Client: The target is a bacterial DUF4365 domain-containing protein: MFKNVSSKQKGSVIENRAVELITLGSDGQLTCYLPQSDDDGIDIIVNKKGHFQSLYLQVKSRFALNGNQFIQNVGISTFSSHESFYLLFFYFNTRTLEIECVWLIPSMEFEQLAYLKKAGATYKEFYRFSANPYSDNNQWSKFRYDKTALGNKLLSLLP

The starting minibinder is: DKEIKKREKEIKKLIKKFIKKHKKKFPGVTERDVDEVAEFHAKMRSPDKQIIKILKFILKNMQ

Predicted complex (target, then binder):
Amino acid sequence: MFKNVSSKQKGSVIENRAVELITLGSDGQLTCYLPQSDDDGIDIIVNKKGHFQSLYLQVKSRFALNGNQFIQNVGISTFSSHESFYLLFFYFNTRTLEIECVWLIPSMEFEQLAYLKKAGATYKEFYRFSANPYSDNNQWSKFRYDKTALGNKLLSLLP
Amino acid sequence: DKEIKKREKEIKKLIKKFIKKHKKKFPGVTERDVDEVAEFHAKMRSPDKQIIKILKFILKNMQ
């Protein structure tokens, strides 16, 4: 489905949906900035009005599962472990055009929990995330949220 | 690590220069706030241009 929708277009759709969810879910208290840079792994900056402190998000999405697993690779060159940096993963349901669920993962936890694939001759080092989105009993379940809770959760992470 | 620490110092100077230019619009920003932001962008290898865009966003949102 969506055979003529490019990976770049899919990314843009998801980033726009993220802005909607964050803005509405925080009751307008959070503002989002989309730097639209491909270079550094920062896709959305989230800021509370009147504050200098921000949260920085790398956004990934899948429109289908591998079997029953949602899988994401995160390149080491676009990742750093830092208290202000979070990974935001969206599982998008193409039949309903709805976000099925999200994972909001502190980078410090992601660094500890994700499978690290060491660099080889033909590829660079990356982290792998794999989770059944319908299971409550895996190491990633505590970072999974309903889409409607995302904004409030992000708001709670800013003083 | 040595290269990241050098970049961190460069980014601190960049941020301080930006804040000084817009001082009345950045009330309450501490040295620790600047340190944390610089450390993050050094680790992420953010280019100066990107850091300035982010600072402009924050500035706009502080008003």

Consultant: All the structures and binding outcomes here are computed predictions, not measurements.

Client: What do M44→I in the binder's helix 2 and F57→R in its helix 3 do in the first trial?

Consultant: Predicted binding is much weaker. M44 nestles against target G41, I42, S80 and F85, whereas isoleucine only grazes I42 and S80. F57 covers target T31, C32, Y33, I45 and N47; arginine keeps just Y33. Either loss could be responsible.

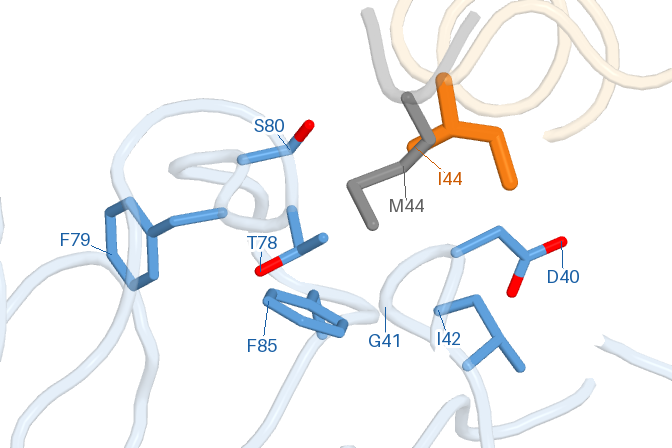
M44→I near target I42, S80 and F85, with the old side chain gray, the new one orange and target residues blue. Only one of the repeated predictions is pictured each time, with dashes for its possible hydrogen bonds; the description keeps to bonds found in a majority of the models.

Client: What about M44→R alone?

Consultant: Predicted affinity decreases sharply. Arginine keeps target I42 and F85 and adds hydrogen bonds to S80 and the D40 and T78 backbones. These perhaps cannot repay the cost of placing a long, charged side chain against hydrophobic residues.

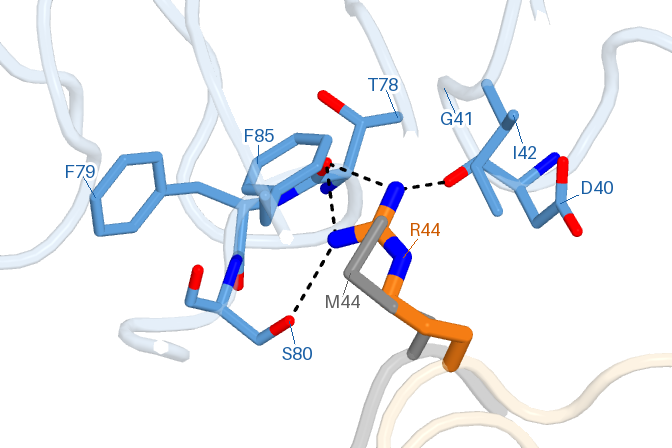
M44→R among target D40, I42, T78, S80 and F85.

Client: And I19→T in helix 1 with L55→H in helix 3?

Consultant: The pair comes out far behind in the prediction. Both original residues lie against target F52, and polar replacements may disrupt that hydrophobic cluster. The binder cannot be placed reliably, so its new contacts are unknown.

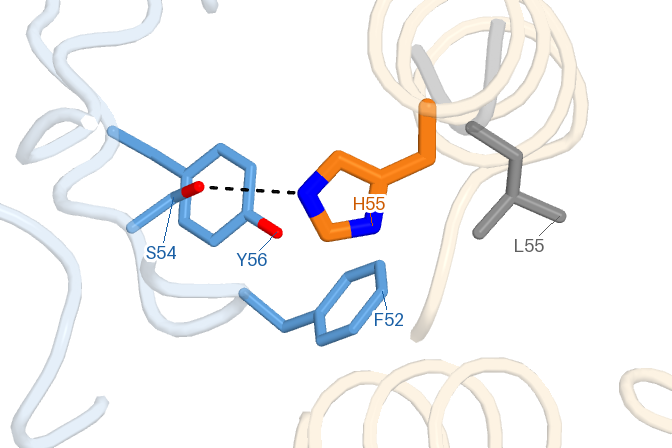
L55→H with target F52, S54 and Y56.

Client: How does F40→I in helix 2 fare with I58→V in helix 3?

Consultant: Predicted binding is stronger, making this the current lead. I40 retains target Y56 and H82 but leaves I42, while V58 still meets target F52. Binder E39 gains a hydrogen bond to target H82. Smaller hydrophobic side chains may let the helices settle better, though neither replacement is isolated.

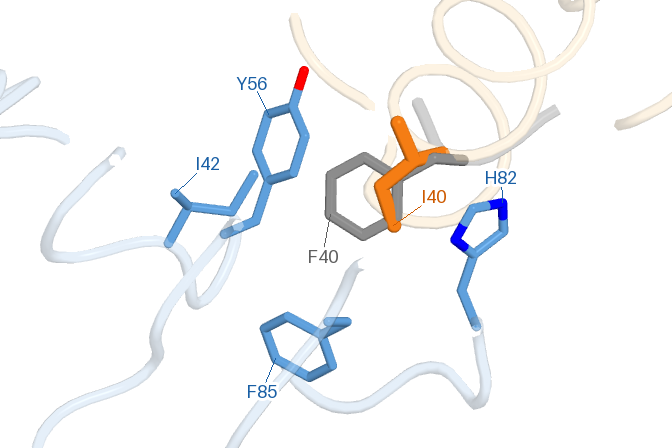
F40→I beside target I42, Y56, H82 and F85.

Client: What follows from I40→L with M62→K, near the end of helix 3?

Consultant: Predicted affinity is essentially unchanged, so neither is kept. Leucine, like isoleucine, touches target Y56 and H82. K62 gives up methionine's contact with target H51 but hydrogen-bonds to the G50 backbone, possibly an even trade.

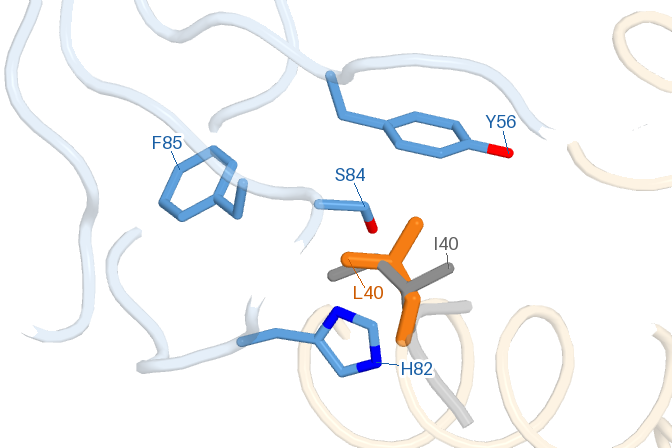
I40→L near target Y56, H82 and F85.

Client: What does M44→H do?

Consultant: Predicted affinity increases, and H44 joins the current lead. Histidine preserves methionine's packing against target I42, S80 and F85, adds F79, and hydrogen-bonds to S80 and the D40 backbone. Arginine makes those bonds too, so the advantage plausibly lies in a compact ring that can remain uncharged.

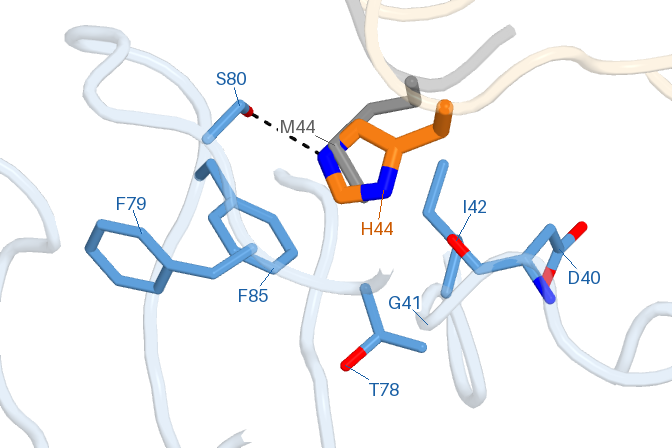
M44→H among target D40, I42, F79, S80 and F85.

Client: And Q50→K in helix 3?

Consultant: The predicted effect is neutral, and Q50 stays. Lysine keeps target P35 and exchanges a hydrogen bond to S37 for a salt bridge with D40 and a bond to the I42 backbone. The cost of stripping water from the charges may cancel any gain.

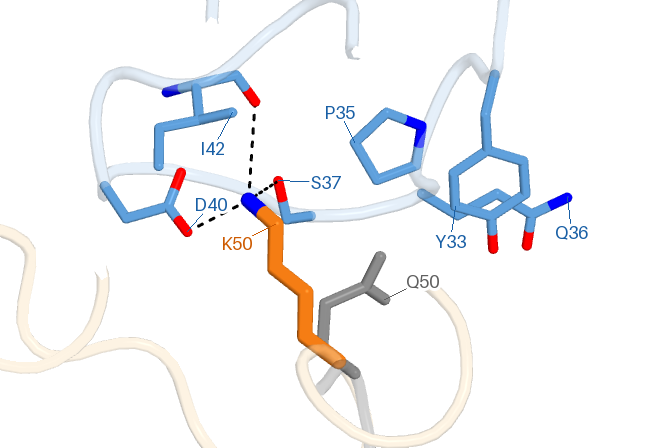
Q50→K near target P35, S37, D40 and I42.

Client: What happens with F26→V, in the loop after helix 1?

Consultant: Predicted binding is about the same, so F26 remains. Valine still reaches target F52, suggesting that this contact needs no aromatic ring from the binder.

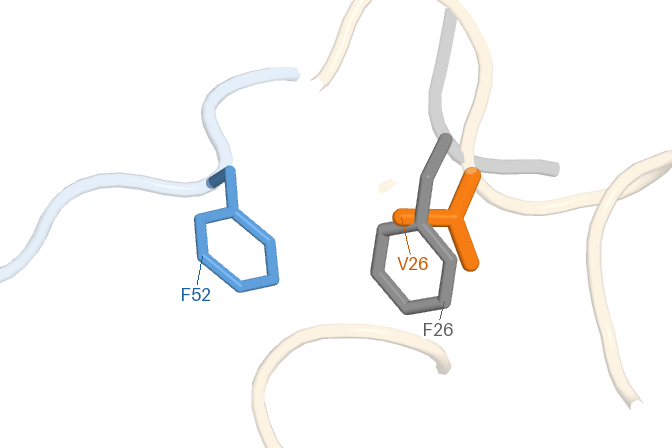
F26→V beside target F52.

Client: How about the trial of D33→E and E39→D, both in helix 2?

Consultant: Predicted affinity is far lower. D33 rests against target F52 and hydrogen-bonds to Q53, while binder E39 bonds to target H82. Neither replacement holds a stable contact. Charge is conserved, so side-chain length probably matters at one or both positions.

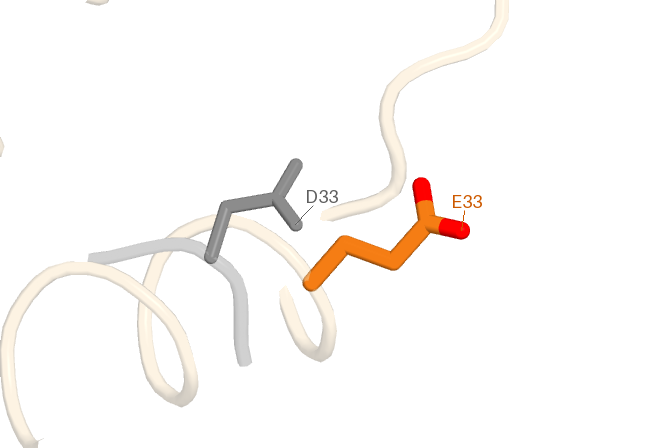
D33→E, with the old binder laid onto the new pose and no target residue close enough to draw.

Client: And V29→W in the loop with H44→W?

Consultant: The predicted effect is strongly negative. W29 touches target F52, as valine does. W44 keeps target I42 and F85 but loses F79 and the hydrogen bonds to D40 and S80. Those losses, or excess bulk at either position, could explain it.

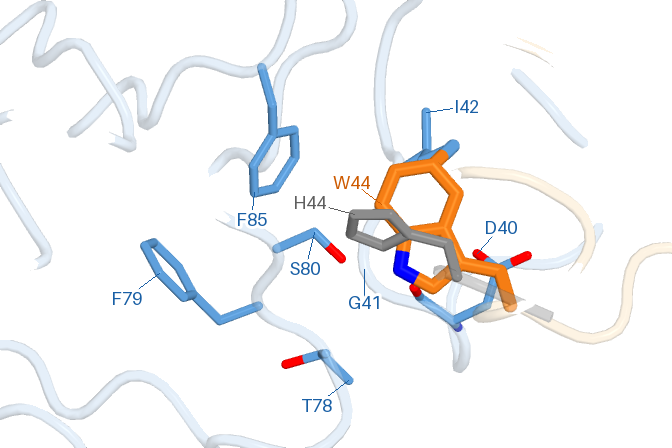
H44→W among target D40, I42, F79, S80 and F85.

Client: What does I40→A do on its own?

Consultant: Predicted binding is weaker. Alanine still meets target H82 and F85 but no longer reaches Y56, and binder E39 loses its bond to target H82. A methyl group seems too small for this aromatic patch.

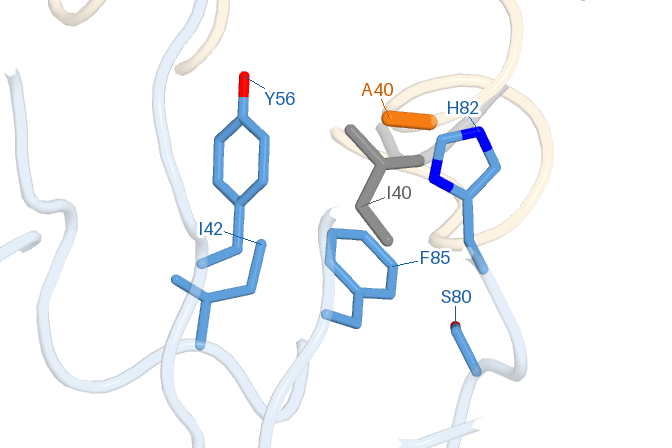
I40→A near target Y56, H82 and F85.

Client: What about V34→F with I40→E, both in helix 2?

Consultant: Predicted affinity decreases greatly. V34 only brushes target F52, while binder I40 sits against target Y56, H82 and F85. The variant's placement is too uncertain to assign contacts. Burying a charge at 40 or crowding at 34 are possible causes.

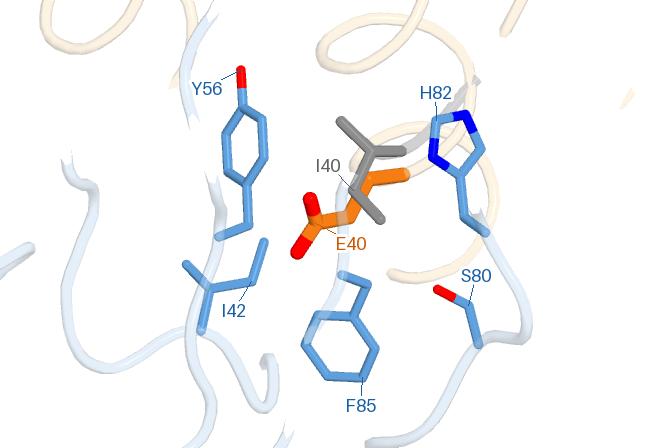
I40→E, with the variant laid onto the earlier design's pose, near target Y56, H82 and F85.

Client: How do E36→M in helix 2 and Q50→E fare?

Consultant: They come out ahead in the prediction, and both enter the current lead. Methionine removes a negative charge beside target E83 and lies against H82 and E83. E50 keeps target P35 and swaps the S37 hydrogen bond for bonds to Y33 and the Q36 backbone. Relieved repulsion, new contacts or both may account for the gain.

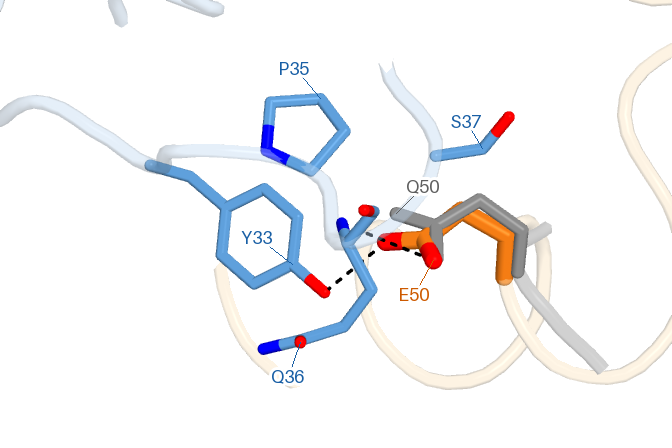
Q50→E with target Y33, P35, Q36 and S37.

Client: And I54→W with V58→S, in helix 3?

Consultant: Predicted affinity stays roughly level, and neither carries forward. W54 retains target Y33 and I45 and extends to F52, while serine nearly loses valine's contact with that same F52. The larger side chain may compensate for the smaller.

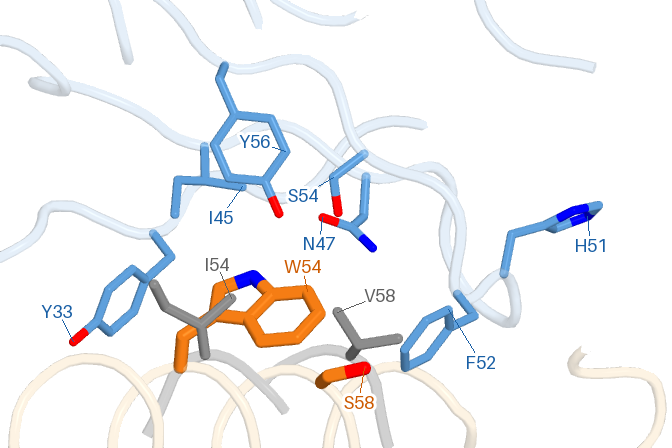
I54→W and V58→S near target Y33, I45 and F52.

Client: What does R32→K in helix 2 do?

Consultant: Predicted binding hardly changes, so R32 stays. Its salt bridge with target E83 disappears and lysine finds no lasting partner, which suggests the bridge contributes little.

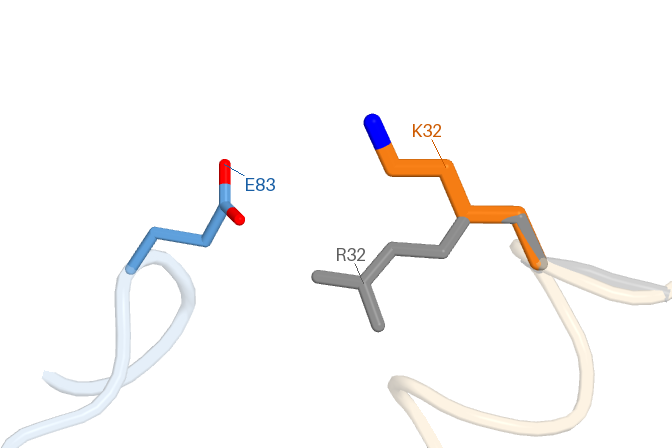
R32→K with target E83.

Client: And R32→H with I40→T?

Consultant: This trial comes out far behind in the prediction. H32 merely skims target E83 in place of the salt bridge. T40 keeps target Y56 and H82 but loses F85, and binder M36 lets go of target H82. Since the bridge appears dispensable, polar threonine is the likelier cause, though it is not isolated.

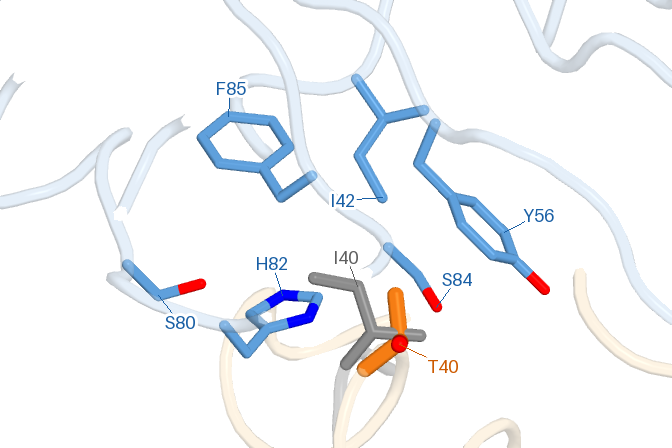
I40→T near target Y56, H82 and F85.

Client: What about V29→I in the loop?

Consultant: The predicted effect is negligible, and V29 stays. Both side chains touch target F52, and the extra carbon apparently adds little.

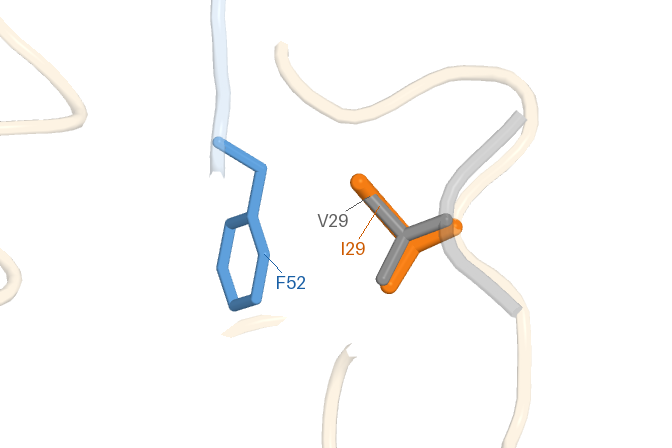
V29→I beside target F52.

Client: Which design is best overall?

Consultant: The current lead, carrying E36→M, F40→I, M44→H, Q50→E and I58→V. Its predicted binding is much stronger than the starting design's, and its interface is confidently modelled. Its sequence is: DKEIKKREKEIKKLIKKFIKKHKKKFPGVTERDVDMVAEIHAKHRSPDKEIIKILKFVLKNMQ

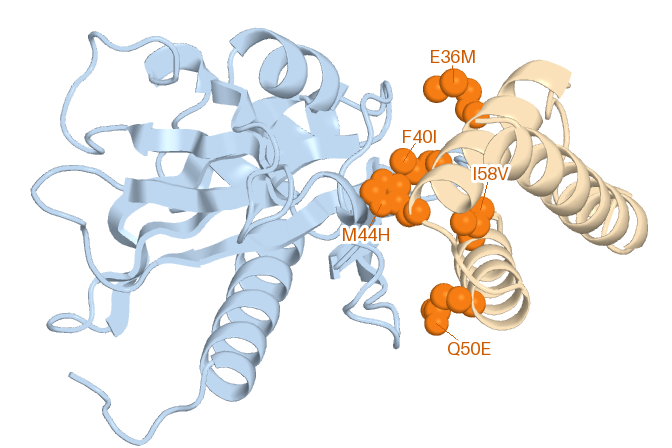
The final complex, with the target pale blue, the binder pale orange and side chains that differ from the start as orange spheres.

Client: What does this target want from a binder?

Consultant: On helix 2, the predictions favor histidine at 44, packing against target I42, F79 and F85 while hydrogen-bonding to S80 and the D40 backbone. They favor a medium hydrophobic side chain, isoleucine or leucine, at binder 40 against target Y56 and H82. Paired trials support uncharged methionine at 36 beside target E83 together with glutamate at binder 50, and keeping binder D33 and E39 for their hydrogen bonds.

The favored design also surrounds target F52 with hydrophobic binder residues at 19, 26, 29, 37 and 58, with some latitude in size. Binder I54 and F57 cover the target's strands around Y33, and binder N61 hydrogen-bonds to target T31 and N47.

The predictions disfavor arginine at 44 and alanine at 40. Less certainly, because the evidence comes from pairs, they argue against polar or charged residues at 19, 40, 55 and 57, isoleucine or tryptophan at 44, and bulky aromatics at 29 and 34.